# A minibinder against a HicB-like antitoxin

The target was the HicB-like antitoxin of toxin-antitoxin system domain-containing protein from Hyphomicrobiales.

Target sequence: MAGYRIELEPDDDTLMVICPALPEVATFGEDEADARRHAVDAIEEALAARIADGRDLPPFEDGADVVRLPLLTLLKAALYSELRRQGLTRADLVRRLDWKRESVDRLFRLDHASRLDQIEAAMAALGREVDLVVREAA

Starting binder sequence: SIREEFEFSFRLALRIFARYARNYARERGWGNLTGEDLEELDRNFLKYLKQALKRFVRTVRRR

All structures and binding outcomes described here were computed, and none was measured.

## Helix 1 and the target's helical face

Step 1 applied Phe8→Val + Gln51→Ser to the starting design, which served as the template, the best design so far. Binder Phe8, in helix 1, lay against target Glu24, Ala49, Arg50, Asp53 and Arg55, while binder Gln51, in helix 2, rested on target Met16. The pair was predicted to weaken binding greatly and was dropped. The binder could not be placed reliably, so its new contacts were unknown. Both side chains became smaller, which may have cost packing, but neither could be blamed individually.

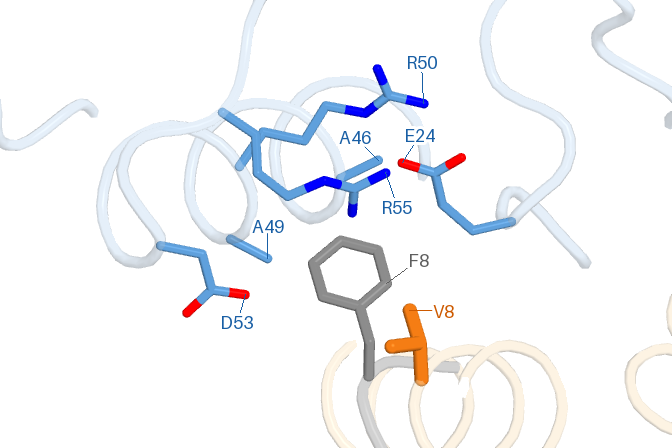
Phe8→Val, with the old side chain in gray, the new one in orange, and target residues including Glu24, Ala49, Arg50, Asp53 and Arg55 in blue. Here and below, any dashes link polar atoms that lie close in one sampled model; the text follows the consensus of the predictions, so the two can differ.

Step 2 made Arg19→Lys in helix 1, where the arginine both packed against and formed salt bridges with target Asp41, Glu44 and Glu45. The modelled interaction got much weaker, and the template kept arginine. Lysine preserved the salt bridges but no longer packed against Glu44. Positive charge alone was apparently insufficient: arginine's broad, flat guanidinium group can probably span an acidic cluster better than lysine's compact amino group.

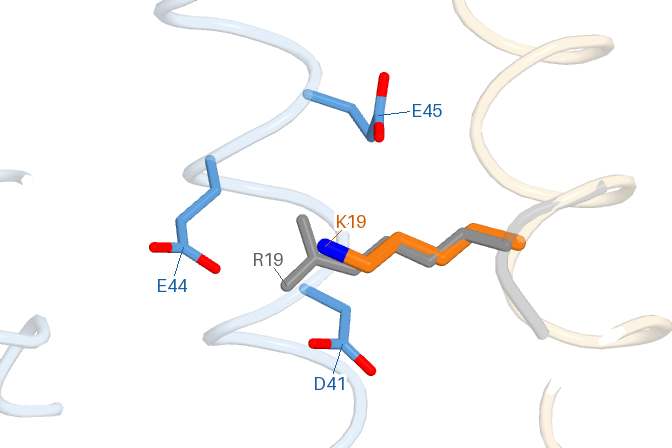
Arg19→Lys beside target Asp41, Glu44 and Glu45.

In step 3, Phe8→Arg replaced the ring lying between target Glu24, Ala49, Arg50, Asp53 and Arg55. This variant was predicted to bind far more weakly and was discarded. The packing disappeared, and the new arginine sat close to target Arg55, which lost its salt bridge to binder Glu5. Lost packing and charge repulsion probably outweighed a new hydrogen bond from binder Gln51 to the backbone of target Thr27.

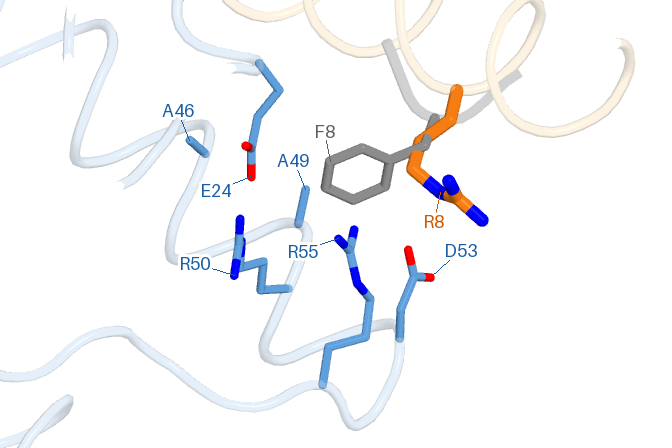
Phe8→Arg among target Glu24, Ala49, Arg50, Asp53 and Arg55.

## Helix 2 and the strand around target Thr27

Step 4 combined Phe8→Met + Tyr48→Trp. Binder Phe8 occupied the patch around target Ala49, while Tyr48 of helix 2 hydrogen-bonded to target Thr27 and lay against Thr27 and Phe28. The combination was predicted to weaken binding and was not kept. Tryptophan retained the packing, with a hydrogen bond to the backbone of target Ala26 instead. Methionine only grazed target Asp53, and binder Glu5 lost its salt bridge. The contacts cast suspicion on position 8, although this step could not separate the substitutions.

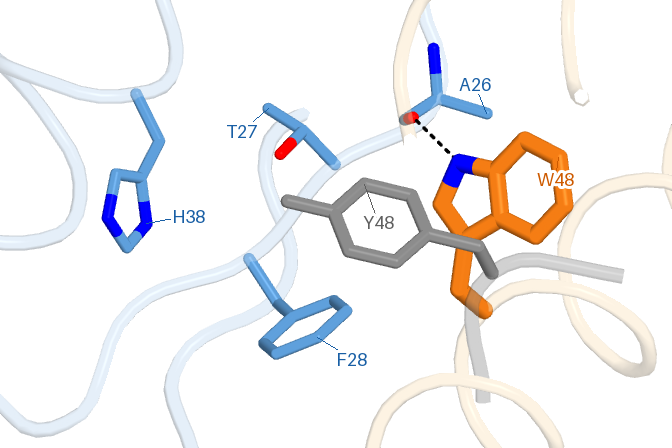
Tyr48→Trp with target Ala26, Thr27, Phe28 and His38.

Step 5, Arg55→Gln, changed the binder's own Arg55, which leaned from helix 2 onto target Ala26. The modelled interaction got stronger, and this variant became the template. Glutamine touched the same alanine, so the contacts did not explain the gain. A neutral side chain may have been easier to shield from water than a charge with no acidic partner.

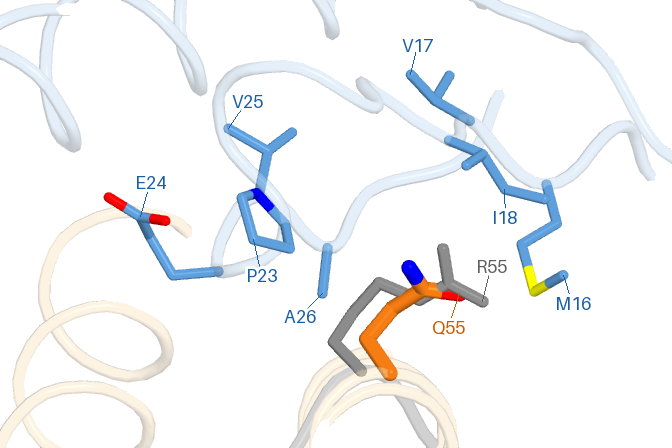
Binder Arg55→Gln near target Met16, Ile18, Pro23, Val25 and Ala26.

## Along the binding face of helix 1

Step 6 tested Arg19→His. In the template, this arginine bridged to target Asp41, Glu44 and Glu45 and also hydrogen-bonded to the Asp41 backbone. Much weaker binding was predicted, so arginine stayed. Histidine packed against and hydrogen-bonded to Asp41 alone, and binder Asn23 lost its own hydrogen bond to that residue. Shorter and mostly uncharged at neutral pH, histidine probably lacked both the reach and the charge for this cluster.

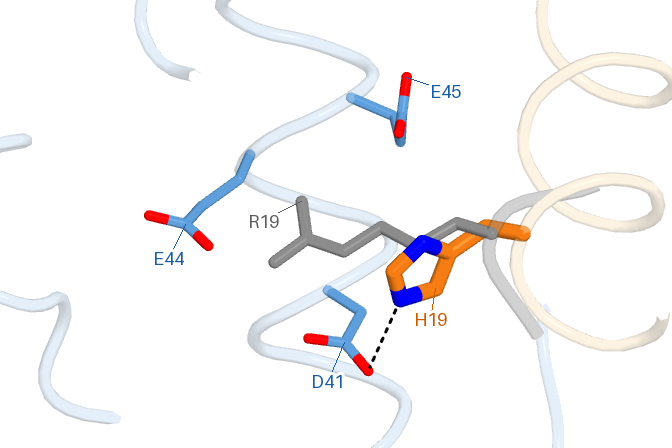
Arg19→His facing target Asp41, Glu44 and Glu45.

Step 7 introduced Leu12→Met at a helix 1 residue nestled against target Glu24, Glu45 and Ala46. The substitution was predicted to weaken binding sharply and was rejected. Methionine touched the same residues, but binder Phe8 lost its packing against target Ala49 and Arg50, and binder Glu5 parted from target Arg55. The longer side chain may have nudged the neighbouring turns of the helix out of place. A substitution can keep its own contacts while disturbing others.

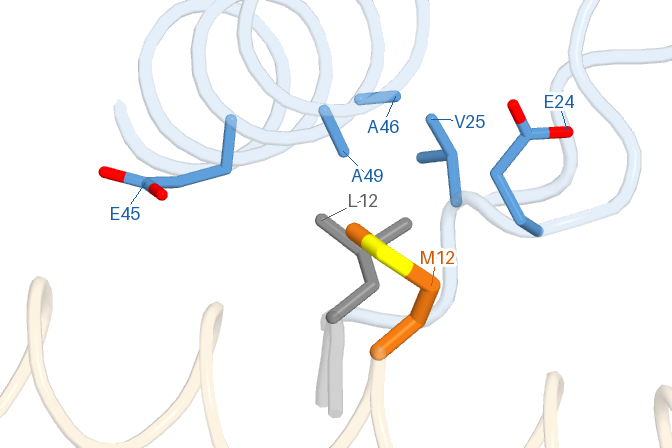
Leu12→Met with target Glu24, Val25, Glu45, Ala46 and Ala49.

Step 8 made Phe8→Met alone, again removing the ring from its seat between target Glu24 and Arg55. The variant was predicted to bind more weakly, leaving the template unchanged. Methionine packed only against target Arg55, whose salt bridge to binder Glu5 was lost. A flexible hydrophobic chain apparently could not replace a broad aromatic face, and this substitution could have been enough to account for the loss in step 4.

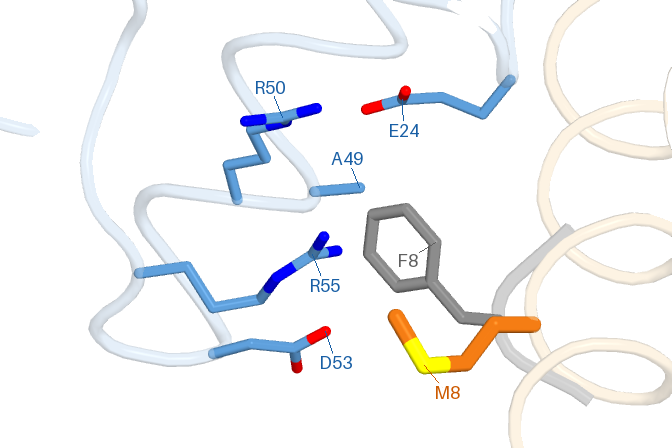
Phe8→Met among target Glu24, Ala49, Arg50, Asp53 and Arg55.

In step 9, Glu5→Ala changed the helix 1 glutamate paired with target Arg55. The modelled interaction got weaker, and glutamate was retained. Alanine made no lasting contact with the target. This salt bridge had previously vanished alongside other contacts, and its loss in isolation suggested that it contributed in its own right.

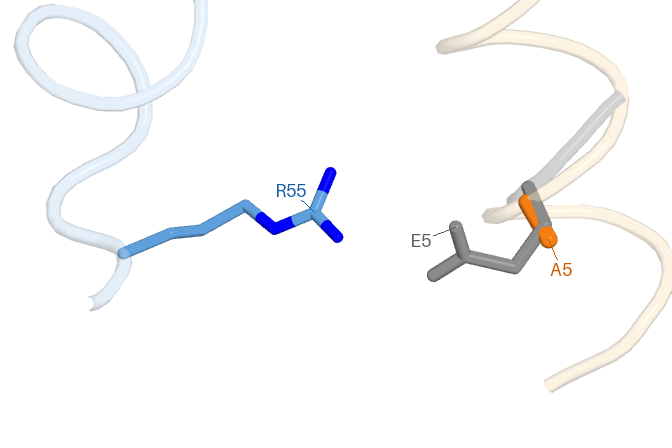
Glu5→Ala beside target Arg55.

## The charged rim

Step 10 reversed a charge in helix 2 with Lys54→Glu, where the lysine had formed a salt bridge with target Asp11. Predicted binding stayed about the same, and the template kept lysine. Glutamate found no steady partner on the target, and binder Arg58 also lost its bridge to target Glu9. These ion pairs may have been worth little because water competes well for exposed charges.

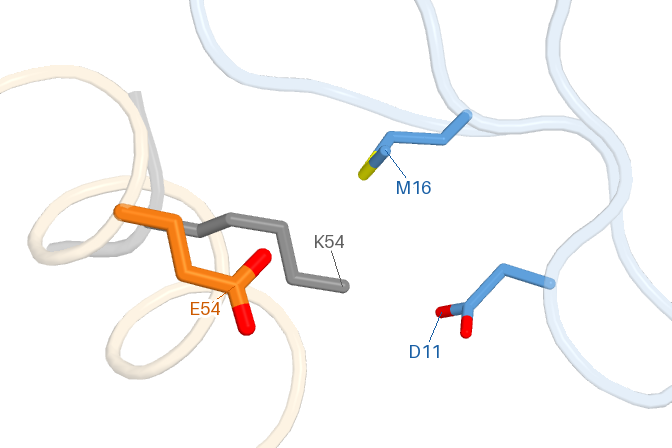
Lys54→Glu near target Asp11 and Met16.

Step 11 made Glu4→Trp near the start of helix 1, where glutamate only brushed target Arg55. This was predicted to weaken binding and was not carried forward. Tryptophan settled against target Asp53 and Arg55, and binder Gln55 gained a hydrogen bond to the backbone of target Val25. However, binder Phe8 lost its packing against target Arg50 and Arg55. The added ring probably competed with Phe8 for the same surface.

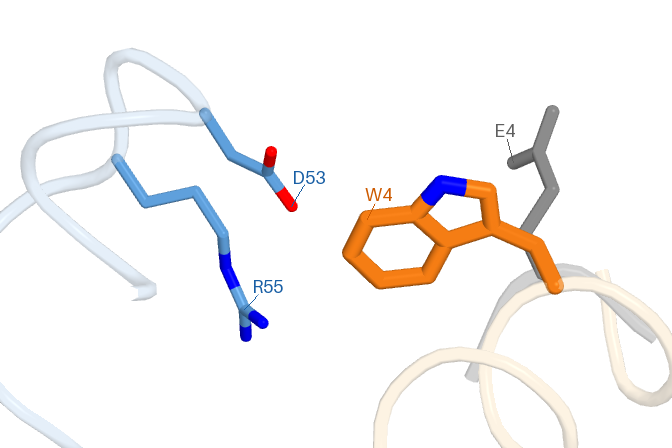
Glu4→Trp with target Asp53 and Arg55.

Step 12, Arg15→Asn, replaced a helix 1 residue that formed a salt bridge with target Glu45. The modelled interaction was essentially unchanged, and the template stood. Asparagine scarcely reached Glu45. Elsewhere, binder Gln55 hydrogen-bonded to the backbone of target Pro23, while binder Glu40 approached the like charge of target Glu30. Binder Arg15 seemed much less important than Arg19, perhaps because Arg19 already engaged the same glutamate.

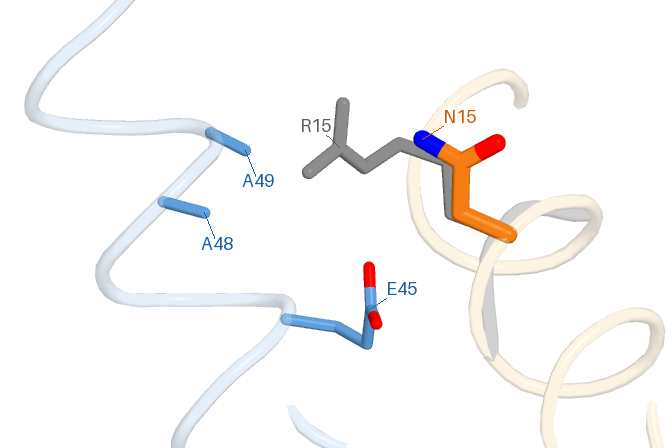
Arg15→Asn near target Glu45, Ala48 and Ala49.

## The packing surfaces of both helices

Step 13 tried Gln51→Leu in helix 2, where glutamine hydrogen-bonded to target Asp11 and rested on target Met16. The variant was predicted to bind more tightly and became the template. Leucine gave up the hydrogen bond but lay across target Met16, Thr27 and Phe28. Covering this largely nonpolar strand surface was probably worth more than the polar contact.

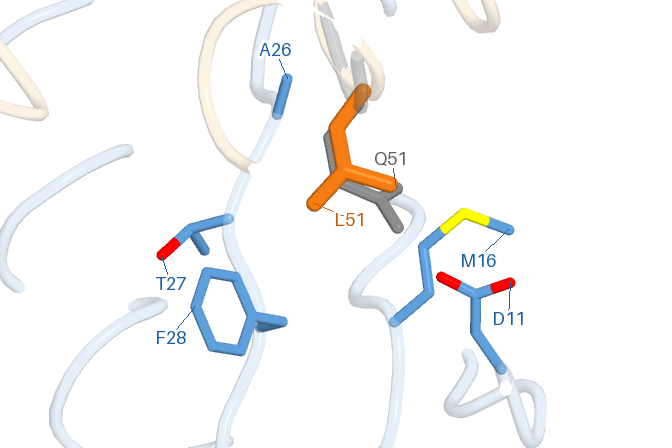
Gln51→Leu with target Asp11, Met16, Ala26, Thr27 and Phe28.

In step 14, Phe8→Asn put a small amide where the ring still met target Glu24, Ala49, Arg50, Asp53 and Arg55. The modelled interaction got weaker, so phenylalanine remained. Asparagine made only glancing contact with target Asp53, and binder Glu5 again lost its salt bridge. The ring seemed both to fill this patch and to help hold the nearby ion pair together.

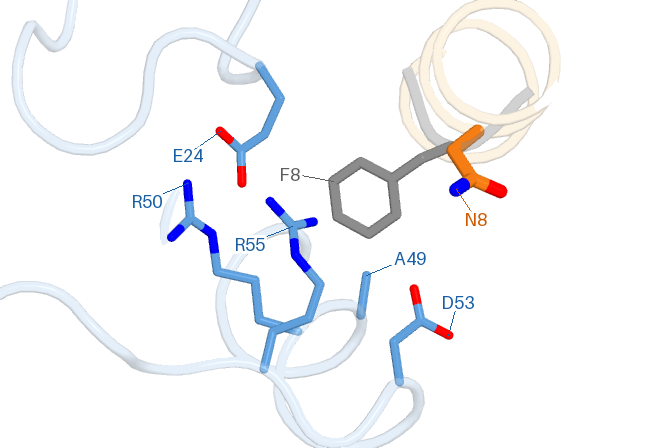
Phe8→Asn among target Glu24, Ala49, Arg50, Asp53 and Arg55.

Step 15 paired Asn44→Ile + Gln55→Asn in helix 2, where the old residues touched target Phe28 and Ala26, respectively. Little change in binding was predicted, and neither substitution was adopted. Isoleucine stayed against Phe28, while the new asparagine exchanged the Ala26 packing for hydrogen bonds to the backbone of target Pro23 and Val25. Both substitutions may have been neutral, or their effects may have cancelled.

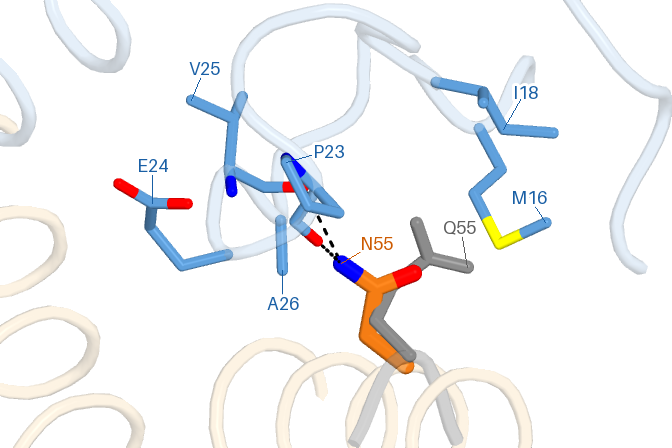
Gln55→Asn near target Pro23, Glu24, Val25 and Ala26.

Step 16 made Tyr48→His at the helix 2 ring that hydrogen-bonded to target Thr27 and packed against Thr27 and Phe28. It was predicted to strengthen binding and entered the template. Histidine preserved those contacts. Binder Lys47 gained a hydrogen bond to the backbone of target Asp11 and a salt bridge to target Asp12, and binder Lys50 paired with Asp11, although binder Leu51 slipped off target Thr27. The smaller ring may have let helix 2 settle closer to these acidic residues.

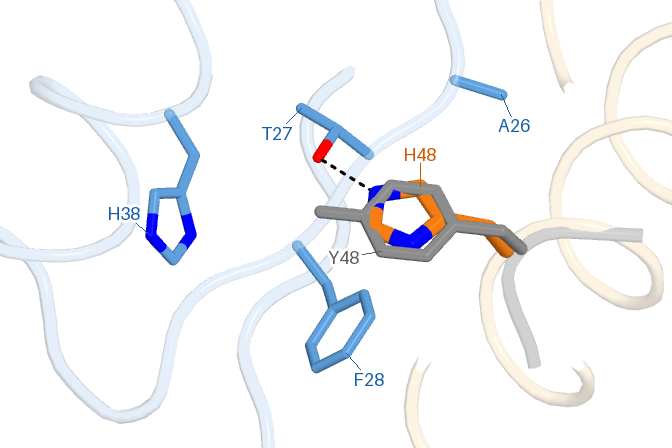
Tyr48→His with target Ala26, Thr27, Phe28 and His38.

Step 17 combined Leu12→Val + Asn44→Val. Binder Leu12 had contacted target Glu24, Glu45 and Ala46, and binder Asn44 had touched target Phe28. The modelled interaction got stronger, and both valines joined the template. Val12 kept the Glu24 and Ala46 contacts, and Val44 stayed on Phe28. Binder Arg15 gained packing against target Ala48 and a hydrogen bond to the backbone of target Glu45. Binder Leu51 returned to target Thr27, while binder Lys47 lost its bridge to target Asp12.

A shorter residue at position 12 may have let helix 1 sit closer, consistent with the result for the longer methionine. Valine at position 44 may also have suited the target's aromatic ring better than an amide did. Neither was tested alone, so the credit belonged to the pair.

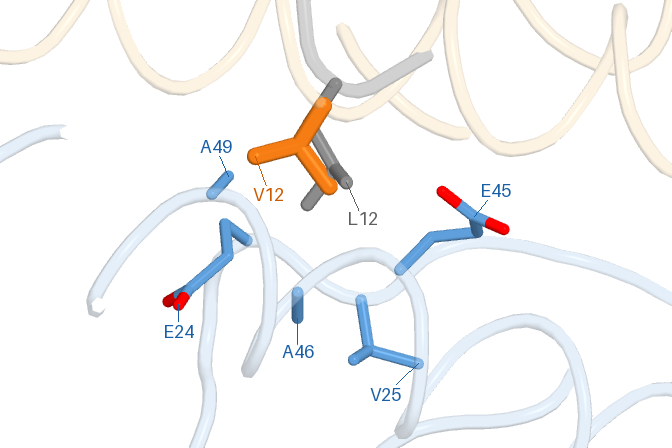
Leu12→Val with target Glu24, Val25, Glu45, Ala46 and Ala49.

## Around target Glu24

Step 18 introduced Ser9→Arg in helix 1, where serine only skimmed target Glu24. The variant was predicted to bind about as tightly as the template, which kept serine. Arginine lay along target Pro23 and Glu24 without forming a salt bridge, and binder Gln55 picked up contact with target Met16. The cost of ordering a long, flexible side chain may have offset the added packing.

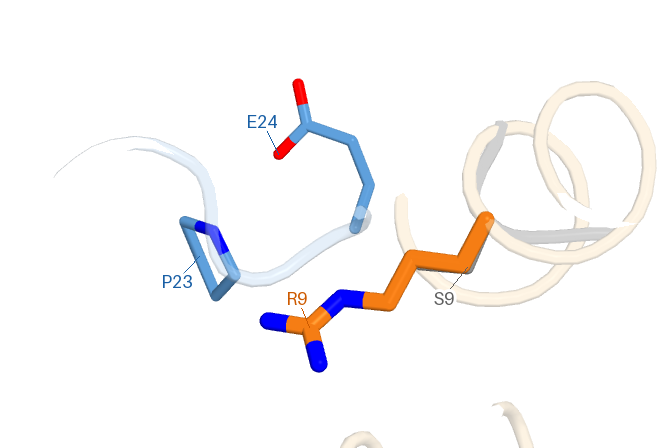
Ser9→Arg beside target Pro23 and Glu24.

Step 19 made Phe8→Trp + Ile16→Leu in helix 1. The phenylalanine had contacted target Glu24, Ala49, Arg50, Asp53 and Arg55, and the isoleucine target Ala42 and Glu45. Together the substitutions were predicted to weaken binding, and they were set aside. Both new residues kept those partners, with tryptophan adding a hydrogen bond to target Glu24, and binder Leu16 and Leu51 reaching target Ala26. Yet binder Glu5 lost its salt bridge, binder Arg11 came near the like charge of target Arg55, and binder Val12 and Arg15 lost packing against target Ala46 and Glu45, respectively. The larger ring, the differently branched leucine or both may have shifted helix 1.

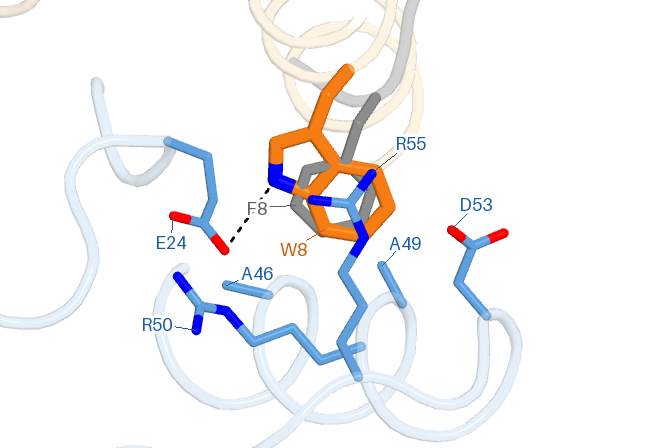
Phe8→Trp among target Glu24, Ala46, Ala49, Arg50, Asp53 and Arg55.

## The interface as a whole

The best design was the template from step 17, carrying Leu12→Val + Asn44→Val + Tyr48→His + Gln51→Leu + Arg55→Gln. It was predicted to bind far more tightly than the starting design, and its interface was modelled with confidence.

Its sequence: SIREEFEFSFRVALRIFARYARNYARERGWGNLTGEDLEELDRVFLKHLKLALKQFVRTVRRR

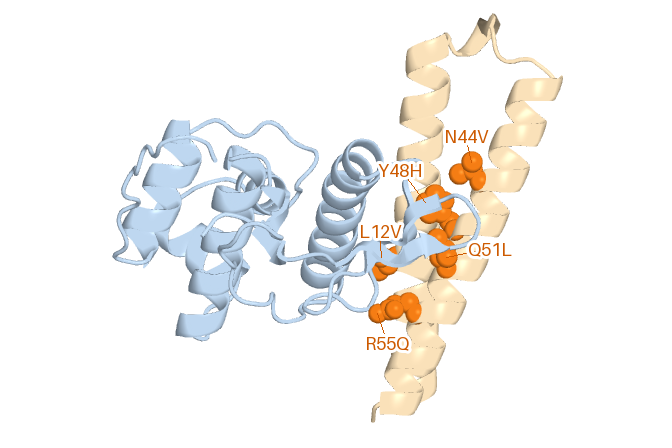
The whole final complex, with the target in pale blue, the binder in pale orange and the side chains that differ from the start as orange spheres.

On binder helix 1, the predictions favored phenylalanine at position 8, covering the patch around target Ala49 and Arg50, and arginine at position 19, spanning target Asp41, Glu44 and Glu45. These anchors were supported by a glutamate at binder position 5, paired with target Arg55, and by compact, branched hydrophobic residues at binder positions 12 and 16.

On binder helix 2, they favored a close fit to the target's strands: a small hydrogen-bonding ring at position 48, leucine at 51 over target Met16 and Phe28, and neutral glutamine rather than arginine at 55. Valine at binder position 44 was favored in combination with valine at 12, while the charges at binder positions 15 and 54 mattered little when tested.

The predictions argued against giving up the ring at binder position 8, replacing Arg19 even with lysine, or removing the charge at position 5. They also disfavored longer or bulkier residues beside Phe8, such as tryptophan at 4 or methionine at 12, which made contacts of their own while loosening those of the anchor.